# Mutations in a minibinder against a Bacillales acyl carrier protein

The target was an acyl carrier protein from Bacillales, a member of a family that carries acyl intermediates during biosynthesis.

Target sequence: MNETIINEIKNTLMELKVLNLRIDEINPEQEIIYYGIQSVHFIQLIVKLETKYNIEFDDEVLHINKLSTVNKIAMYIEKKLDGENSIQIS

Starting binder, a helical protein of 76 residues: SMTLEEALEKLLEEFKNATTEEKGEANEEFLEEFPQMRGTYDRHREKVAGLVSEDNVHTGAYIVLIRQYQKIKANQ

Predicted starting complex, target first:
């Protein structure tokens, strides 16, 4: 698991100002709705992450039930970064 | 009149306390004002039709609309 991506997602969640806990209290395996993340916060999270990593999340995963944990989001981002690097080989 | 950026910020703010139906109405109101964004909205809706809840259709649509705005801005 990529710790840098996990930490960046946690930092991004803290930027939303909706969590009343320390960053080290965010469990990457816990569903983020447990921390009070609503659909608006999910929108903001994904938009920020798309900008930070210069990626586009597929339409079919743009909902909180699919990308429900920090781990799942990190895995998805890592997969997109690997795929984009492979595609850019000319 | 309202810029595309201002309209997207207003749309997100309207989502904060909106029911699923109210989100759909807000999206349609936005698309009437900015019809150049309708293709992006329609493609998203078609891709997720029957796969996600109606609320998730609306929240996912916002993400793709922001993404399209960023592409338009980059080309100006």

The site comprised a target helix bearing Val40, Ile43, Ile46 and Val47, and an adjoining stretch containing Glu56, Asp59, Leu62 and His63. All structures and outcomes were computed by prediction, and none was measured experimentally. Each mutant was made from, and compared with, the best binder so far, called the template.

## F15R and I63K

Binder Phe15 and Ile63 both lay against target Ile43, and Ile63 also reached target Ile46 and Leu62. Replacing them with arginine and lysine was predicted to be severely damaging. No reliable binding mode emerged, probably because charges suit this hydrophobic patch poorly.

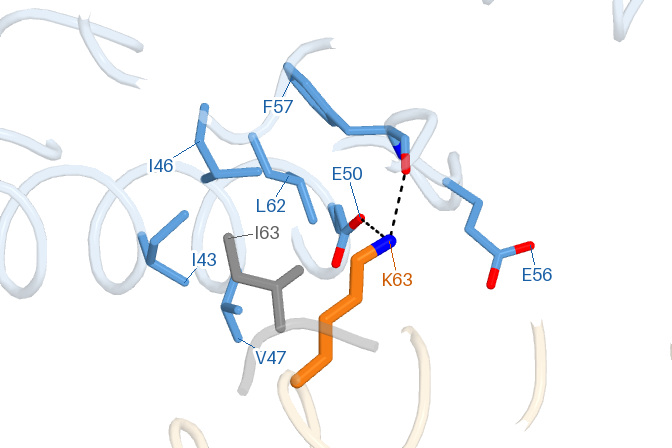
I63K near target Ile43, Ile46 and Leu62, with the old side chain gray, the new one orange and target residues blue. Here and below, any dashes link polar atoms that lie close in one sampled model; only those that persist from model to model count as bonds in the text.

## L12I and K47Q

Binder Leu12 touched target Val40 and Ile43, while binder Lys47 formed a salt bridge with target Asp59. The predicted effect of the two mutations was strongly negative, leaving the binder's placement uncertain. Glutamine cannot keep the ion pair, and isoleucine branches closer to the backbone than leucine, so either could have been responsible.

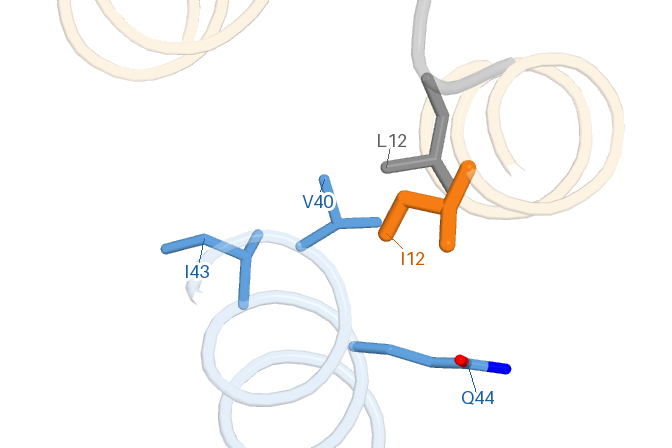
L12I near target Val40, Ile43 and Gln44.

## Q36E and R43E

Gln36 and Arg43, in the binder's third helix, had no persistent target contact. Changing both to glutamate was predicted to be damaging. Neither glutamate engaged the target, and binder Arg67 gained a salt bridge to target Asp59. The contacts did not explain the decline, though added negative charge may be unwelcome near an acidic surface.

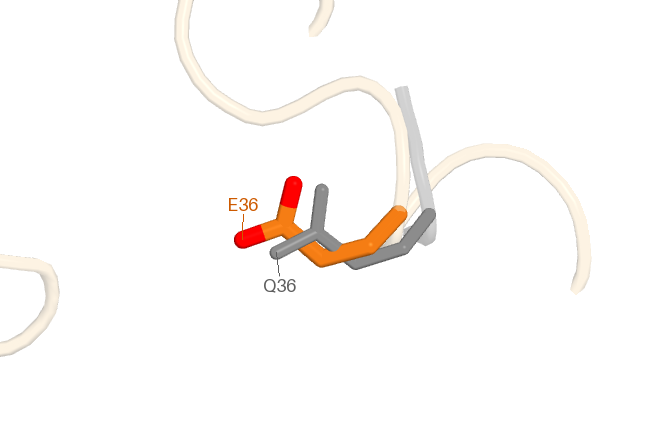
Q36E, with no target residue close enough to be drawn.

## K47L and R67G

This mutant replaced binder Lys47, the partner of target Asp59, and binder Arg67, which paired with target Glu50 and Glu56 and hydrogen-bonded to the backbone of target Phe57. It was predicted to be highly damaging, and no dependable complex was obtained. The lost salt bridges were a likely cause, and glycine may also have loosened the fourth helix.

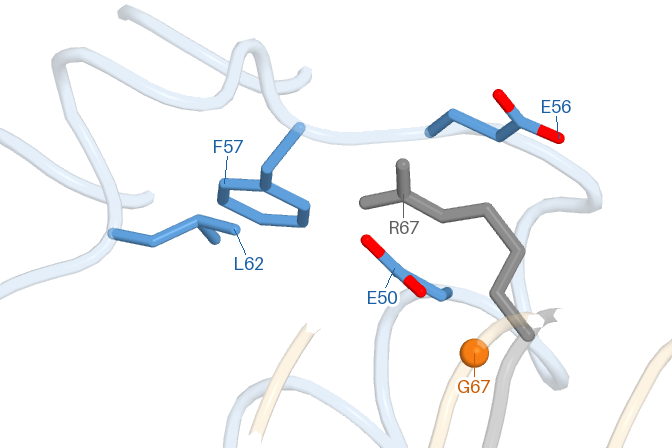
R67G near target Glu50, Glu56 and Phe57, with the mutant laid onto the template's pose.

## H44F

Binder His44 rested against target Asp59 and hydrogen-bonded to it. Phenylalanine had a negative predicted effect. Its ring touched target Asp59 and Leu62, and binder Arg67 gained a salt bridge to that aspartate, but the hydrogen bond was gone. Extra nonpolar contact apparently could not replace it.

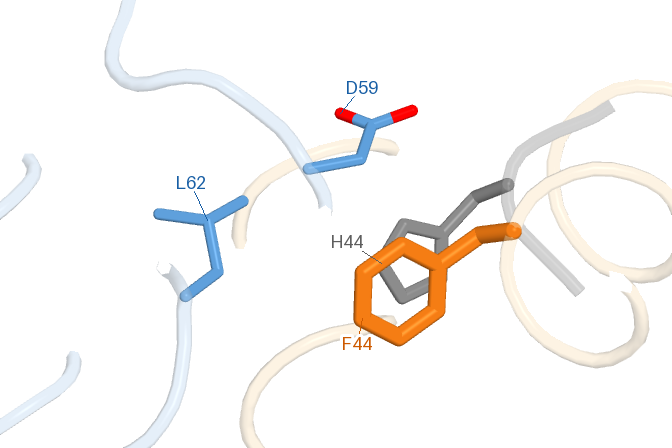
H44F beside target Asp59 and Leu62.

## F15M and T59E

Binder Phe15 contacted target Ile43, and binder Thr59 contacted target Ser39 and Ile43. Mutating both was predicted to be damaging. The new glutamate kept threonine's partners and hydrogen-bonded to target Ser39, but methionine only grazed target Val40 and Ile43, and binder Leu12 lost touch with Ile43. Thinner hydrophobic cover may have outweighed the new bond.

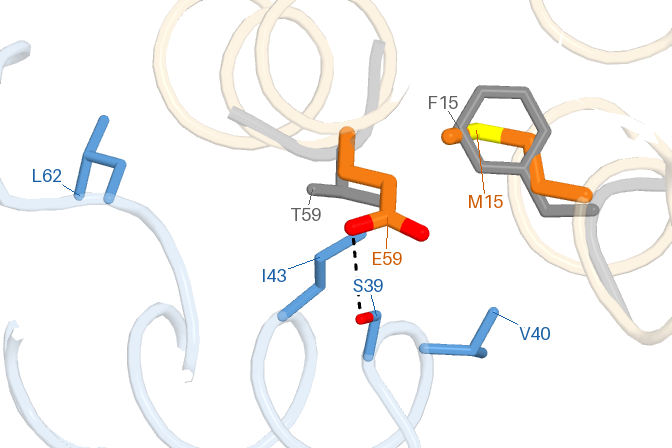
T59E and F15M near target Ser39, Val40 and Ile43.

## H44K

Binder His44, the hydrogen-bond partner of target Asp59, was next changed to lysine. The predicted effect was strongly negative, with no well-defined pose. Since lysine complements aspartate in charge, this result and H44F together suggested that the position needed histidine's shape as well as its polarity.

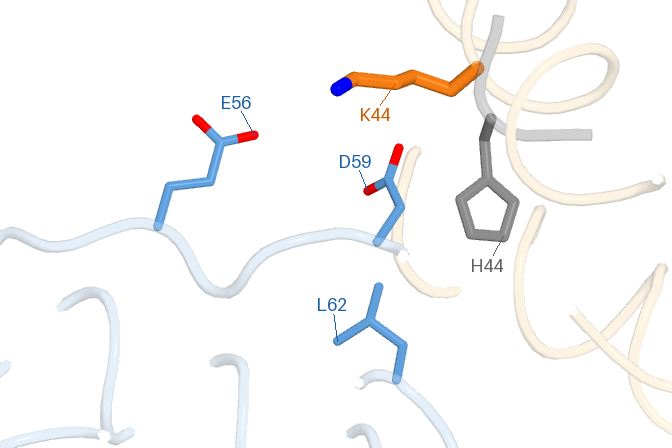
H44K near target Glu56, Asp59 and Leu62.

## V57A and Q70L

In the binder's fourth helix, Val57 had no lasting target contact and Gln70 only brushed target Val47 and Thr51. The pair of mutations was predicted to be tolerated, without a gain, and was not kept. Alanine stayed clear of the target and leucine skimmed target Thr51, consistent with peripheral roles.

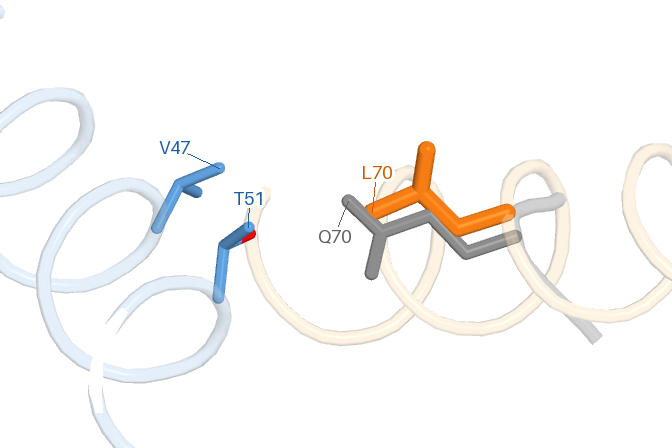
Q70L near target Val47 and Thr51.

## K47E and Q70T

These mutations replaced binder Lys47, salt-bridged to target Asp59, and binder Gln70, at the edge of target Val47 and Thr51. They were predicted to be severely damaging, and the binder could not be placed reliably. Position 70 had accepted leucine, so repulsion between the new Glu47 and target Asp59 was the likelier cause.

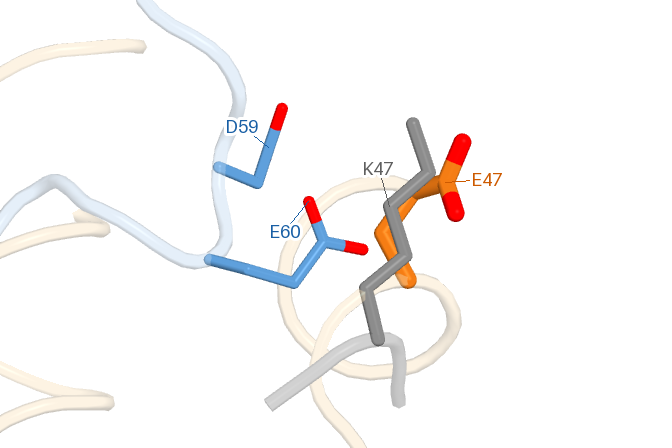
K47E near target Asp59 and Glu60.

## V52M

Val52, in a binder loop, touched target His63. Methionine was predicted to be advantageous, and this mutant became the template. The longer, flexible side chain kept that contact and also reached target Glu60, which probably extended the packing at the rim of the site.

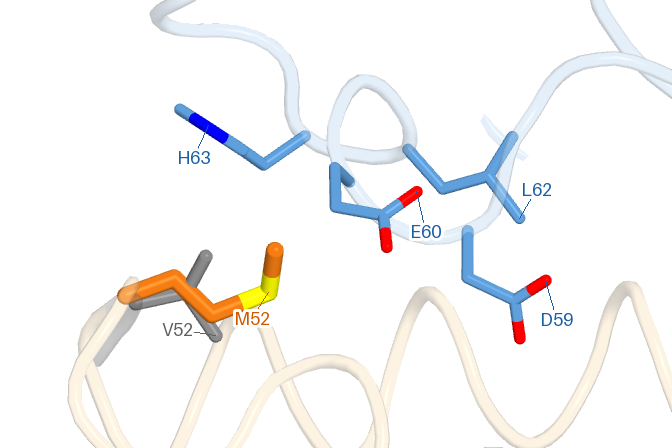
V52M near target Glu60 and His63.

## M52V and N56D

Binder Met52, which contacted target Glu60 and His63, reverted to valine, while binder Asn56, also against target His63, became aspartate. The combination was predicted to be tolerated, and the template was unchanged. Both residues touched target His63, but the contact with Glu60 was lost. Because valine alone had been inferior to methionine, aspartate may have compensated, perhaps through attraction to the histidine.

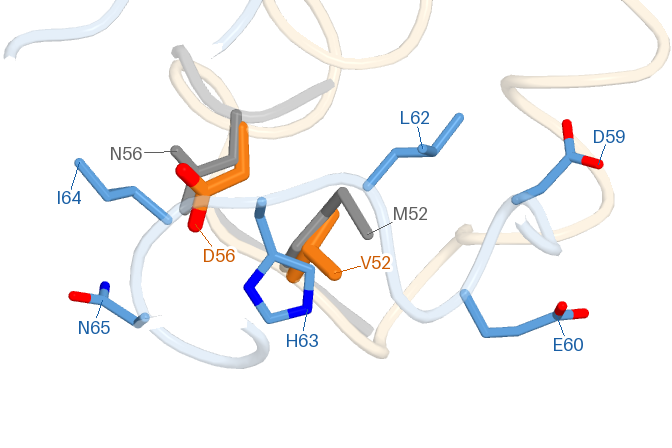
N56D and M52V near target Glu60 and His63.

## Y62R and V64L

Binder Tyr62 lay on target Ile43, whereas binder Val64 made only glancing contact with target Asp59 and Leu62. The predicted effect of these mutations was strongly negative. The binder shifted: Arg62 found no stable partner, and Leu64 met target Ile43. Other contacts formed, but binder Leu12 left target Ile43, and the hydrogen bonds from binder Lys23 to target Ser39 and binder His44 to target Asp59 disappeared. Loss of the ring or the added bulk at position 64 may have unseated the helix.

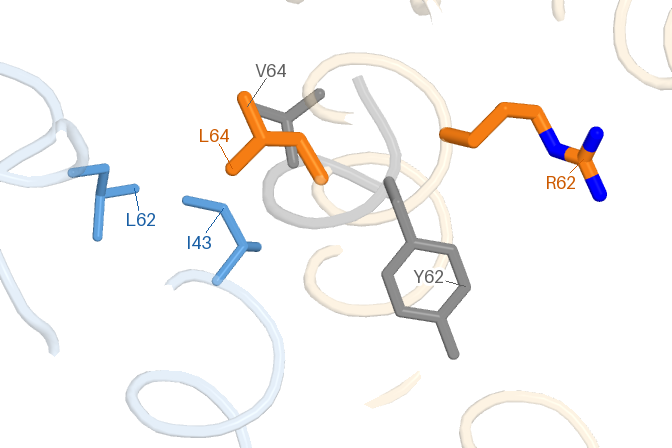
V64L and Y62R near target Ile43 and Leu62, with the old binder laid onto the new pose.

## Y62W and I63L

Binder Tyr62 and Ile63 both covered target Ile43, with Ile63 extending to target Ile46 and Leu62. Tryptophan and leucine together were predicted to be highly damaging. No credible pose was found although both are hydrophobic, suggesting that this patch was sensitive to size or branching.

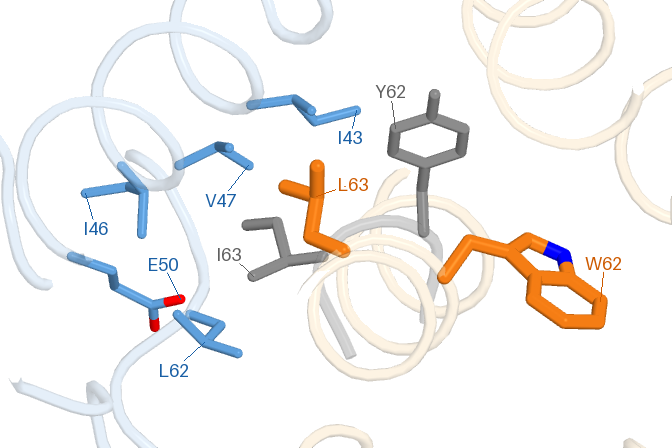
I63L and Y62W near target Ile43, Ile46 and Leu62, with the mutant laid onto the template's pose.

## K16I and T59L

In the template, binder Lys16 touched target Val40 and binder Thr59 touched target Ile43. The double mutant had a negative predicted effect. Both contacts persisted, Leu59 also met target Ser39, and binder Leu12 reached target Gln44, but binder Lys23 lost its hydrogen bond to Ser39. As with T59E, a larger residue at position 59 may have disturbed its neighbours.

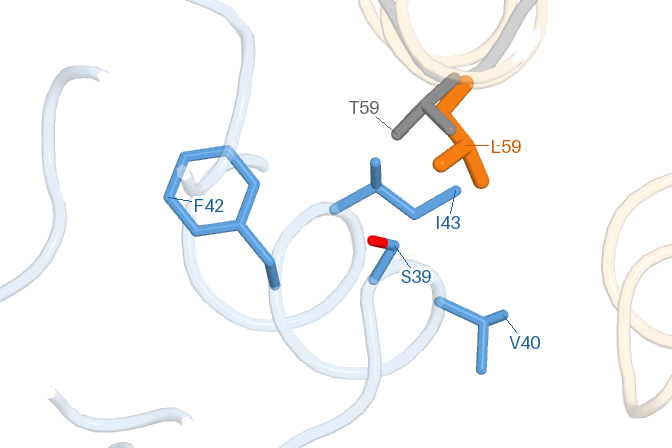
T59L near target Ser39, Val40, Phe42 and Ile43.

## L12I and N56I

Isoleucine replaced both binder Leu12, which contacted target Val40 and Ile43, and binder Asn56, which contacted target His63. This was predicted to be severely damaging, leaving no trustworthy complex. L12I had now appeared in two strongly disfavored mutants, which cast suspicion on its branching, but it was never tested alone and the loss of polarity at position 56 could also have mattered.

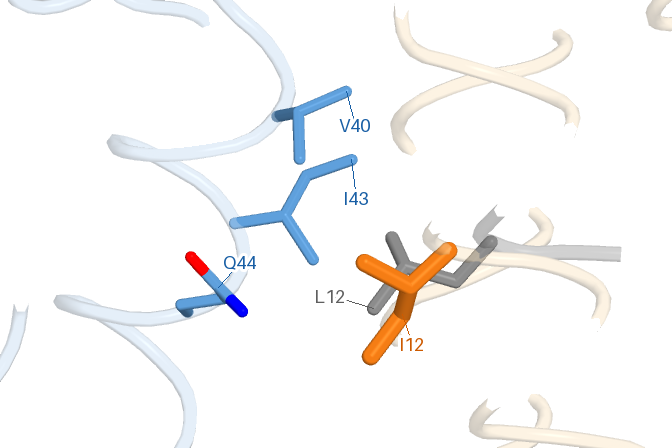
L12I near target Val40, Ile43 and Gln44.

## N56D and Y62F

Binder Asn56 sat against target His63, and binder Tyr62 against target Ile43. The two mutations were predicted to be advantageous and were carried forward alongside Met52. Each new residue kept its partner, binder Ile63 gained target Phe42, and binder Leu12 exchanged target Ile43 for Gln44. Aspartate may have suited the histidine, and a ring without its hydroxyl may have suited the nonpolar patch, but their contributions were not separated.

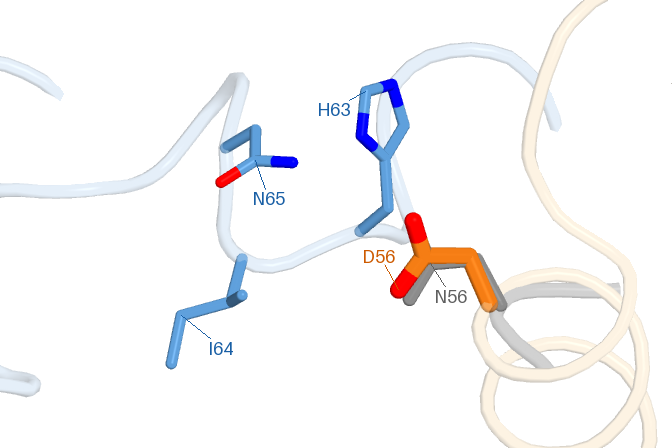
N56D near target His63, Ile64 and Asn65.

## F15W and N27L

Binder Phe15 touched target Ile43, while Asn27, in the binder's second helix, had no consistent target contact. The predicted effect of mutating both was positive, and both mutations were kept. Trp15 spread across target Ser39, Val40 and Ile43 and hydrogen-bonded to Ser39, and binder Thr59 gained target Phe42. The indole, offering a broad surface and a hydrogen-bond donor, was the more evident explanation, though Leu27 could have helped indirectly without touching the target.

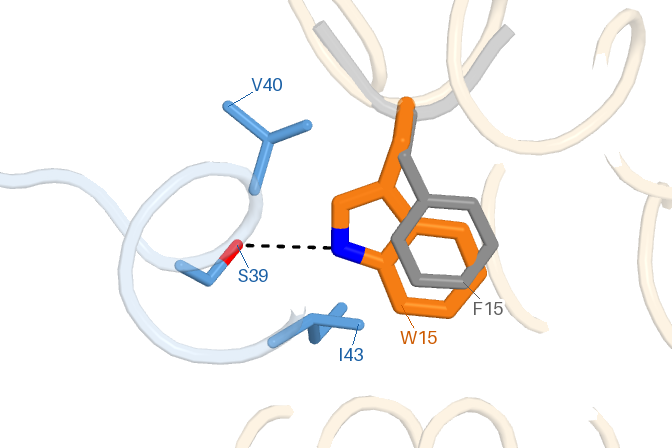
F15W near target Ser39, Val40 and Ile43.

## The resulting binder and its interface

The best design carried F15W, N27L, V52M, N56D and Y62F. It was predicted to be strongly advantageous relative to the starting binder, with a confidently modelled interface.

Final sequence: SMTLEEALEKLLEEWKNATTEEKGEALEEFLEEFPQMRGTYDRHREKVAGLMSEDDVHTGAFIVLIRQYQKIKANQ

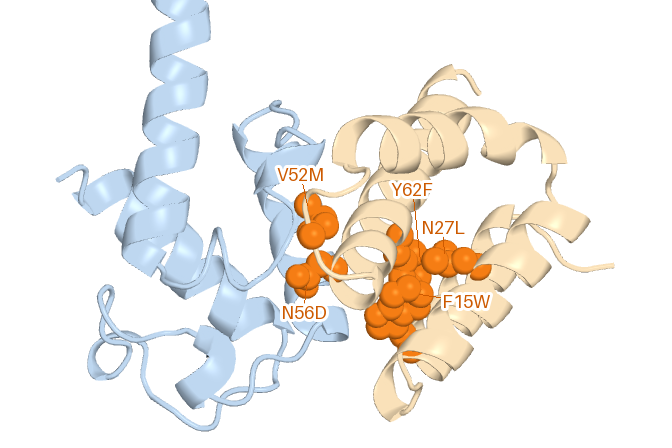
The final complex, with the target pale blue, the binder pale orange and side chains that differ from the start as orange spheres.

The predictions favored closely fitted hydrophobic cover for the target helix around Ile43. Binder Leu12, Trp15, Phe62, Ile63 and Ile66 supplied it, with the small Thr59 alongside and binder Trp15 and Lys23 hydrogen-bonding to target Ser39. On the acidic side, they favored binder His44 and Lys47 against target Asp59, and retained binder Arg67 against target Glu50 and Glu56, with binder Lys71 also pairing with Glu56. Near target His63, they preferred a long methionine at binder position 52 and, less certainly, aspartate at 56.

The predictions disfavored replacing binder His44 with phenylalanine or lysine. They also disfavored mutants that put charge into the hydrophobic patch, removed binder Lys47 or Arg67, added glutamates to the third helix, enlarged position 59, or carried L12I or Y62W with I63L, although these changes were tested only in pairs.